# Shaping a minibinder for a YbaB/EbfC family protein

The surface this binder covers is a patchwork of helices, short strands and loops on a YbaB/EbfC DNA-binding family protein from Micromonosporaceae. All structures and binding effects described here are predicted by computation, and none is measured.

Target sequence: MADFGRDMQNRAGEIQRIVAEARAESSSADYAVKVVVGPGGAVHDVEVTGRAGKYTARELGELIVAQLREANRAMGVELTARLSEVMGGPAPEVSTSLPTAEELRRLRERNERDLAEEQ

Starting binder, 82 residues: SKNIFEKAYDIAEKYEDDPEKAAKKLKKLFKKLGPGNPFLEAKVIYAFVVAKNGTPEQKKASIKNLKVIFKAMSKYEKEQKQ

Predicted structure:
Amino acid sequence: MADFGRDMQNRAGEIQRIVAEARAESSSADYAVKVVVGPGGAVHDVEVTGRAGKYTARELGELIVAQLREANRAMGVELTARLSEVMGGPAPEVSTSLPTAEELRRLRERNERDLAEEQ
Amino acid sequence: SKNIFEKAYDIAEKYEDDPEKAAKKLKKLFKKLGPGNPFLEAKVIYAFVVAKNGTPEQKKASIKNLKVIFKAMSKYEKEQKQ
């Protein structure tokens, strides 16, 4: 009884530590943008360098979102692998909540219509 | 004087616990910039949708994520003027 409860607390604690410490990053090919994310879609850092000066403001925003999406994909893969190791078997897939590029495009088009109607 | 991303950061920080209000004030702020501002397009649209339609946790996380992005953008803009 006491040993079972302690084992569950220890496993929960290790899982919490893994989730709290897990990080993934992504950089654009030209190193204009680097992002660092954590589990659950958390954004820990966004770095934009002078190399971003060649981009229009729209292009830079799209580049940042693309890197956030890639970093969150990598975060999910790494977290699933680490949790599987602790659990001794398949872990639940860790989902990200960031929209895909297509979803963002559709949302951008919708927002542009809404802004036009409000003007 | 504060650049637009510093102003956006202040709104996100002040209303961190009220994501819908933060989203409304950010929308008003960015409306003054006019169409085509891409720092707005990629993440502001995402934040508006999540803050408007997400769970309470997703809404709070969206505003927190925007604070990180606005801070990076404000720093970048200051460095470009030096």
């Amino acid at each position: 009884m006491a040993d079972f409860g302690r084992d569950m607390q220890n496993r929960a604690g290790e899982i919490q530590r893994i989730v709290a410490e897990a990080r993934a990053e992504s950089s654009s090919a030209d190193y204009a943008v680097k992002v660092v994310v954590g589990p659950g879609g958390a954004v820990h850092d966004v770095e934009v360098t002078g190399r971003a000066g060649k981009y229009t403001a729209r292009e830079l925003g799209e580049l940042i979102v693309a890197q956030l999406r890639e970093a969150n994909r990598a975060m999910g893969v790494e977290l699933t692998a680490r949790l599987s190791e602790v659990m001794g078997g398949p872990a639940p897939e860790v989902s990200t909540s960031l929209p895909t590029a297509e979803e963002l495009r559709r949302l951008r088009e919708r927002n542009e219509r809404d802004l036009a109607e409000e003007q | 004087s504060k650049n637009i991303f510093e102003k956006a950061y202040d709104i996100a920080e002040k209303y961190e616990d009220d994501p819908e209000k933060a989203a409304k004030k950010l929308k008003k702020l960015f409306k003054k910039l006019g169409p085509g501002n891409p720092f707005l397009e990629a993440k502001v649209i995402y934040a508006f949708v999540v803050a408007k339609n997400g769970t309470p946790e997703q809404k709070k996380a969206s505003i927190k994520n925007l604070k990180v992005i606005f801070k990076a953008m404000s720093k970048y803009e200051k460095e470009q003027k030096q």

The starting binder has no reliable placement on the target. Each variant is made from the best design so far, called the template, and compared with it. Mutations always refer to the binder.

## The binder's third and fourth helices

Q: What does K43→L/I45→Q/Y76→F do to predicted affinity?

A: It reduces it. Helix 3 loses a charge at 43 and gains an amide at 45, while helix 4 loses a hydroxyl at 76. Neither design docks convincingly, so contacts cannot explain the decline.

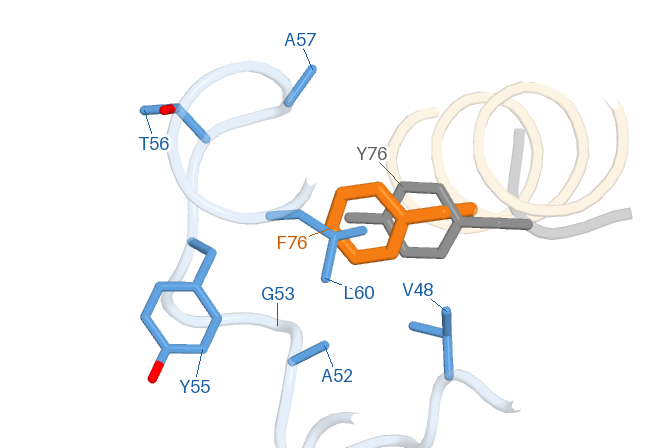
Y76→F near target A52, T56 and L60, with old side chains gray, new ones orange and target residues blue. Only one of the repeated predictions is pictured each time, with dashes for its possible hydrogen bonds; the description keeps to bonds found in a majority of the models.

Q: Can I45→S be regarded as beneficial for binding?

A: No, it is predicted to be detrimental. Serine replaces a branched hydrocarbon in helix 3 with a small polar group, but the placement remains uncertain and the cause unknown.

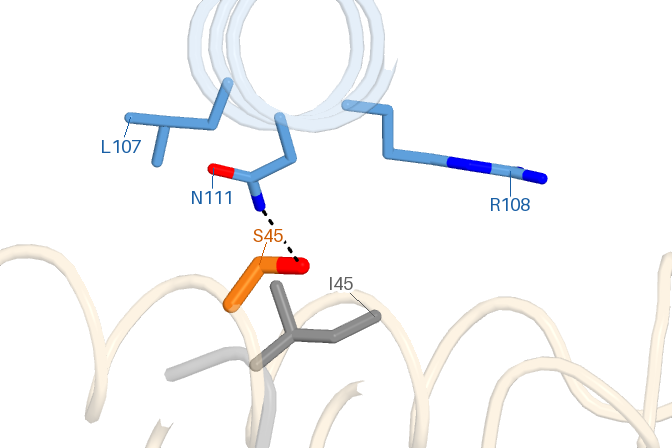
I45→S with target L107, R108 and N111.

Q: Is G36→D/F39→G/Y76→F a gain, a loss or neutral for binding?

A: A large predicted gain, and this variant becomes the template. A defined pose appears. F76 rests against target A52, T56 and L60, a mostly nonpolar patch suited to a phenyl ring. G39, in helix 3, makes a backbone hydrogen bond to target E62, while loop residue D36 only grazes target R58. Removing bulk at 39 may allow a closer approach, but no single mutation can take the credit.

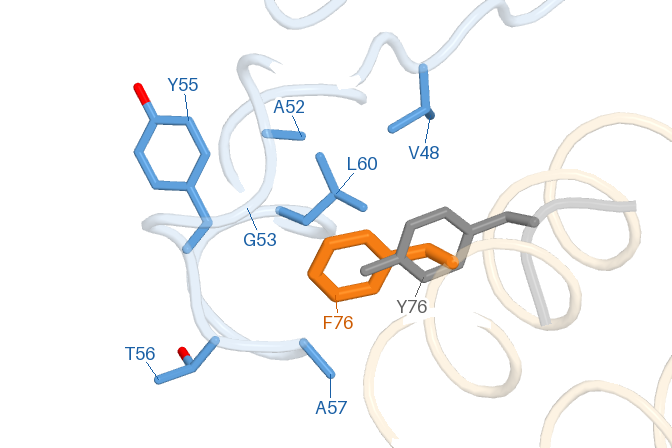
Y76→F with target V48, A52, T56, A57 and L60.

## The target's strands and flanking helices

Q: Is E41→V/A42→L/N65→H favourable or unfavourable?

A: Strongly unfavourable in the prediction, with no dependable pose left. In the template's helix 3, E41 forms a salt bridge with target R108 and A42 contacts target L104. N65, in helix 4, hydrogen-bonds to the strand backbone at target G41 and V43. Valine lacks the charge, leucine needs more room, and histidine may not reproduce the amide's geometry.

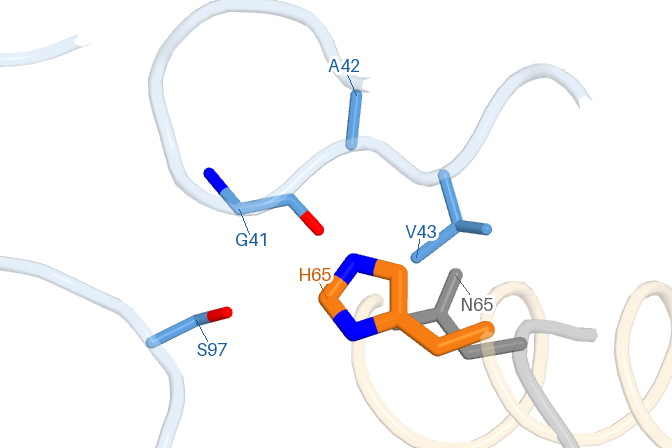
N65→H with target G41, A42 and V43.

Q: How does predicted affinity change with I45→Q/N65→Q/I69→V?

A: It falls. Position 45 gives up its packing on target L107, R108 and N111. Q65 still touches target V43 but loses the backbone hydrogen bonds, perhaps because its amide sits one carbon farther out. In helix 4, the shorter V69 only brushes target I64 and L68, whereas isoleucine nestles against the latter.

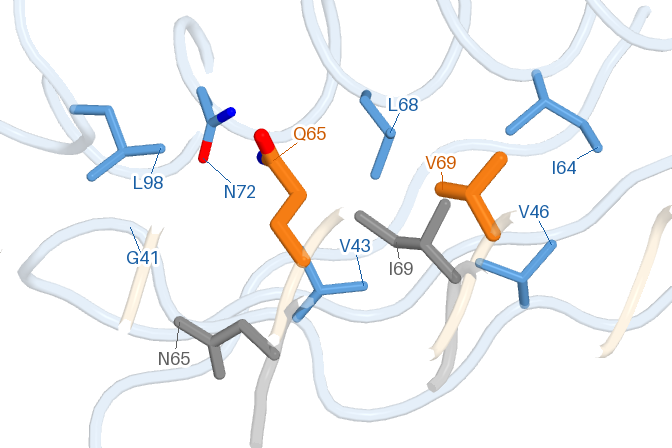
N65→Q/I69→V with target G41, V43, I64 and L68.

Q: What does P38→R/E41→W/I45→Q do to affinity?

A: It leaves predicted affinity about the same, so the template stays. In helix 3, R38 keeps little of proline's contact with target E62, and neither W41 nor Q45 holds a steady partner. New contacts elsewhere, including binder D36 with target R58 and binder Y46 with target L104, may compensate. The salt bridge at 41 appears dispensable.

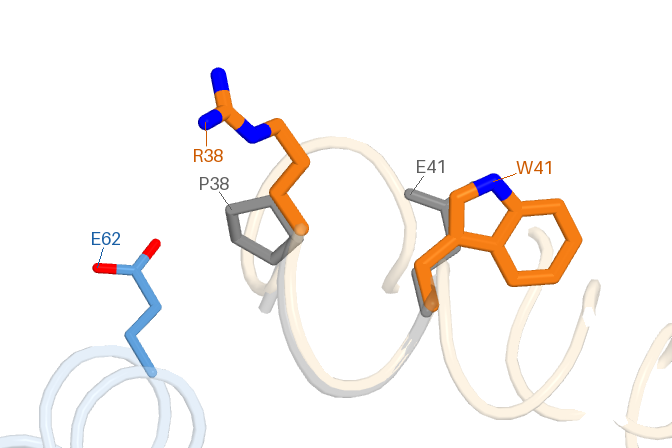
P38→R/E41→W with target E62, the old binder overlaid on the new pose.

Q: Can P38→D/M73→R be considered beneficial?

A: No, it is predicted to be very detrimental. D38 loses contact with target E62, which could repel another acid. M73, in helix 4, lies on target A57, L60 and I64. Arginine still touches the last two and hydrogen-bonds to the backbone of the first, but brings charge to a greasy patch. The pose shifts, and binder G39 and L40 lose their hold on target E62 and G61.

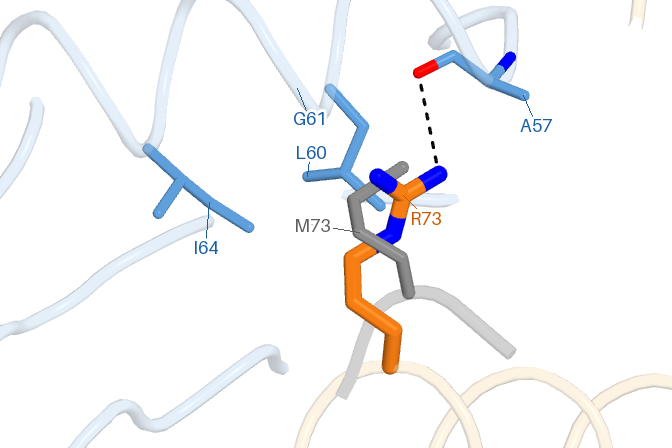
M73→R with target A57, L60, G61 and I64.

Q: Is V49→Q/N65→A/A72→L a gain, a loss or neutral?

A: A large predicted loss, and the binder no longer docks reliably. Glutamine puts a polar group where helix 3 meets target L107, and alanine removes the amide that bonds to the target's strand. Leucine may crowd the spot where A72, in helix 4, meets target V46. Any of these could be responsible.

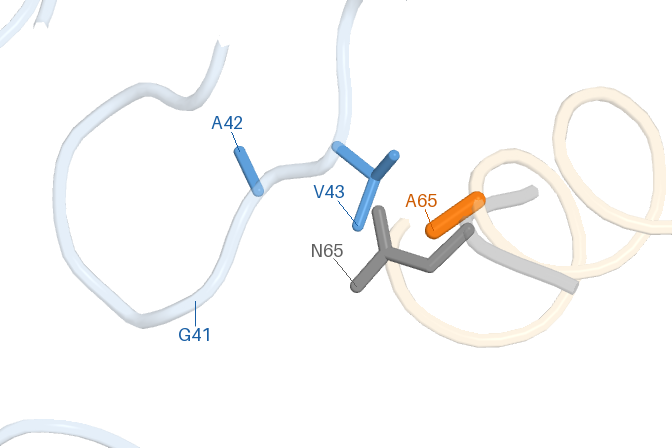
N65→A with target G41, A42 and V43, the variant overlaid on the earlier pose.

## The tip of helix 4, and helix 2

Q: Is Q80→K favourable or unfavourable?

A: It is predicted to be favourable, and the template now carries it. Near the tip of helix 4, glutamine only skims target A52 and G53. Lysine hydrogen-bonds to the backbone of target Y55, in a loop. Its longer reach and charged amine probably suit an exposed carbonyl there.

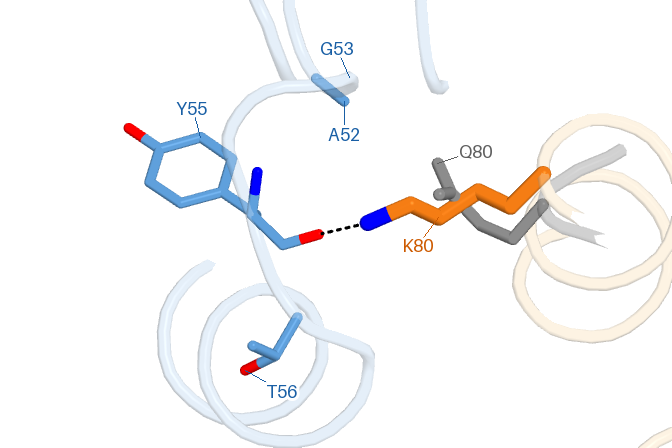
Q80→K with target A52, G53, Y55 and T56.

Q: How does predicted affinity respond to I45→Y/M73→R/E77→P?

A: It falls steeply, and the pose becomes uncertain. Tyrosine adds bulk where isoleucine meets target L107 and N111, and arginine again replaces the nonpolar M73. E77 has only a glancing contact with target A57, but proline there could distort helix 4 right beside binder F76.

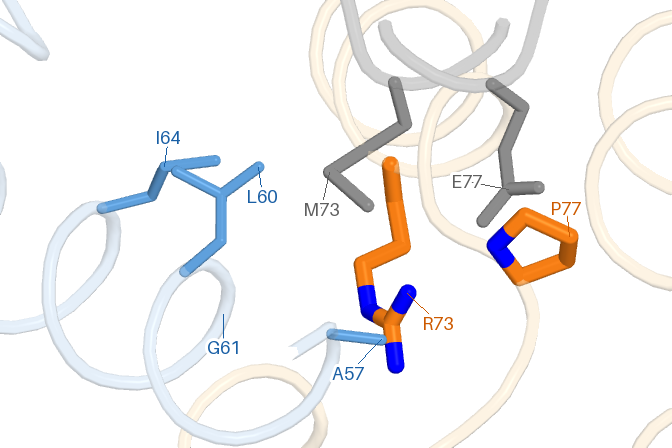
M73→R/E77→P with target A57, L60, G61 and I64.

Q: What does K27→D do to predicted affinity?

A: It reduces it sharply. In helix 2, lysine lies against target N111 and L115, while the short, acidic aspartate keeps only L115. The binder shifts, losing contacts with target G61, E62 and L104, and its E41 comes close to the like-charged target E62. This rearrangement may matter more than the missing N111 contact, which also disappears in the neutral P38→R/E41→W/I45→Q variant.

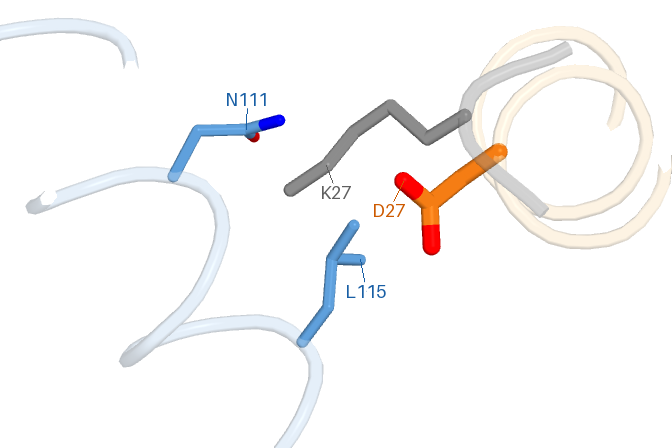
K27→D with target N111 and L115.

## Helix 3 and the aromatic patch of the interface

Q: Can K43→Y/F48→Y be regarded as beneficial?

A: No, it is predicted to be about inconsequential and is not kept. In helix 3, Y43 settles against target L68 and L98, which lysine only grazes, while Y48 loses a faint contact with target E118. Binder G39 also loses its hydrogen bond to target E62, so gains and losses may cancel.

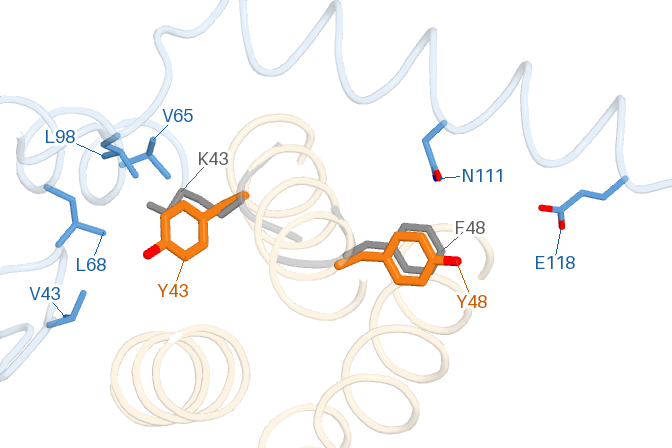
K43→Y/F48→Y with target V65, L68, L98 and E118.

Q: Is V68→N/F76→V a gain, a loss or neutral?

A: A large predicted loss, leaving no trustworthy pose. Both mutations alter nonpolar contacts on helix 4. V68 covers target V43, D45 and V46, and asparagine is likely too polar for that job. Valine at 76 is probably too small to span target A52, T56, A57 and L60 as the ring does.

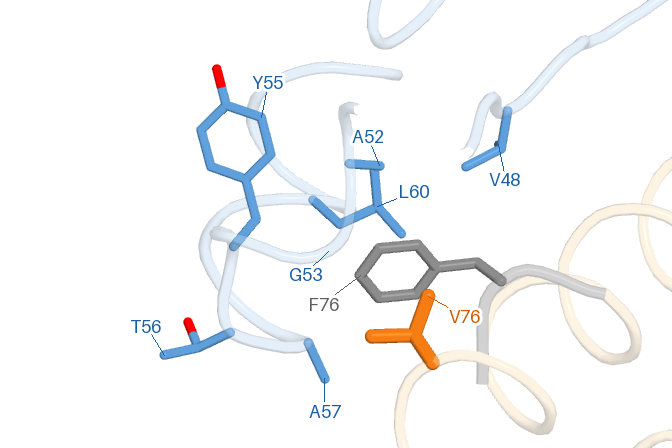
F76→V with target A52, T56, A57 and L60.

Q: Is G39→L/E77→I favourable or unfavourable?

A: The prediction is unfavourable. L39 leans on target E62 in place of glycine's backbone hydrogen bond, and I77 loses a light touch on target A57. The pose shifts. Together with the starting phenylalanine, this suggests that bulk fits poorly at 39, though that position is never changed alone.

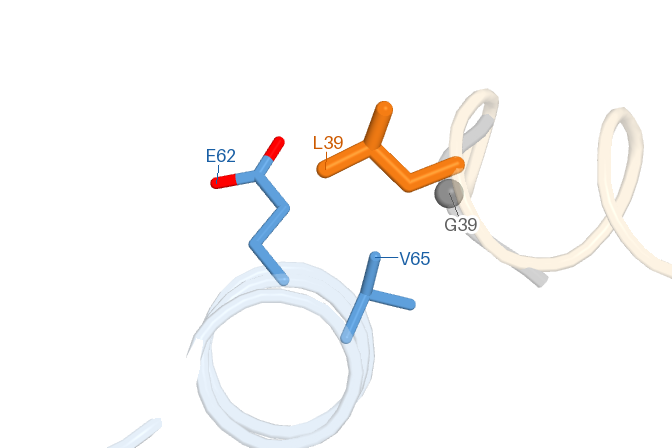
G39→L with target E62 and V65, the old binder overlaid on the new pose.

Q: How does predicted affinity change with I45→N/F48→H?

A: It rises, and both mutations join the template. I45 contacts target L107 and N111 and F48 grazes target E118, yet neither replacement has a steady partner. The pose shifts, and binder F5, K27 and A42 lose contacts too, so contacts do not explain the gain. Polar groups may suit this edge of helix 3, but I45→S is a predicted loss in the starting design, so context seems to matter.

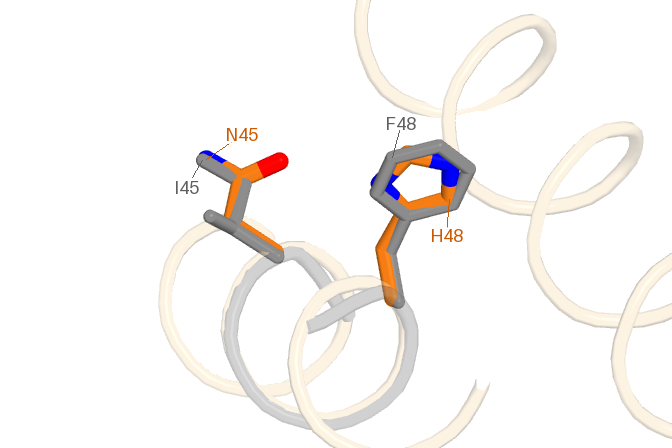
I45→N/F48→H, the old binder overlaid on the new pose, with no target residue near enough to draw.

Q: What does Y46→L/V50→I do to predicted affinity?

A: It changes little, and the template stays. In helix 3, Y46 lies on target L98 and P99 and hydrogen-bonds to the latter's backbone, while leucine barely reaches that proline. I50 adds a faint contact with target L98 that valine lacks. The tyrosine's contacts seem less necessary than they look.

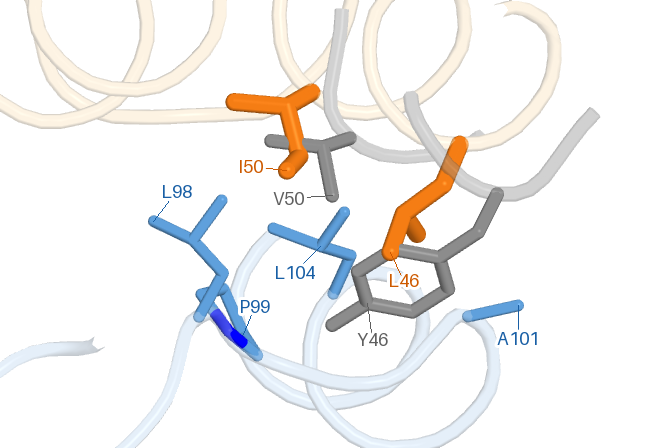
Y46→L/V50→I with target L98, P99, A101 and L104.

## What this target wants from a binder

The best design carries G36→D/F39→G/I45→N/F48→H/Y76→F/Q80→K. It is predicted to bind far better than the start, with a confidently modelled interface.

Final binder: SKNIFEKAYDIAEKYEDDPEKAAKKLKKLFKKLGPDNPGLEAKVNYAHVVAKNGTPEQKKASIKNLKVIFKAMSKFEKEKKQ

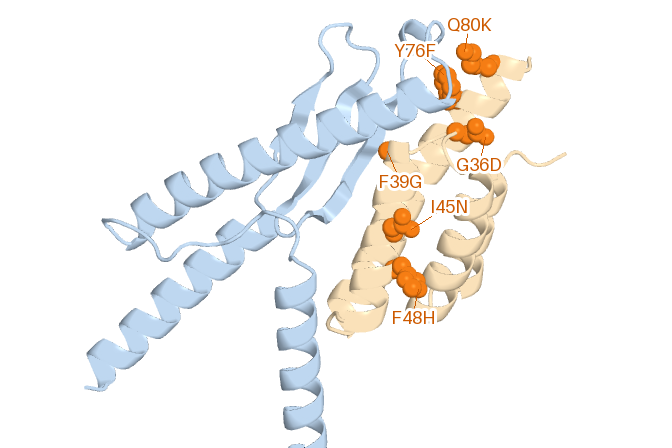
The final complex, target pale blue and binder pale orange, with side chains that differ from the start as orange spheres.

The predictions favour a largely nonpolar face on binder helix 4, with a hydrogen bond donor at each end. N65 offers a short amide to the backbone of target G41 and V43, and K80 reaches the backbone of target G53 and Y55. Between them, V68 and the small A72 cover the target's strand around V46, I69 meets target L68, and M73 and the aromatic F76 share the patch around target A57 and L60.

Binder residues 35 to 40 hug the target's helix from A57 to E62, partly through backbone hydrogen bonds, with glycine favoured at 39. Binder K43, Y46 and V49 add packing on target V65, L98, P99 and L104, although 43 and 46 appear tolerant of change. Positions 45 and 48 can be polar and need no steady contact.

The predictions argue against aspartate at binder position 27. They also disfavour bulk at 39 or 72, replacing N65, polarity at 68, arginine at 73, a small residue at 76 and proline at 77, but these warnings are less certain because each comes from variants with several mutations.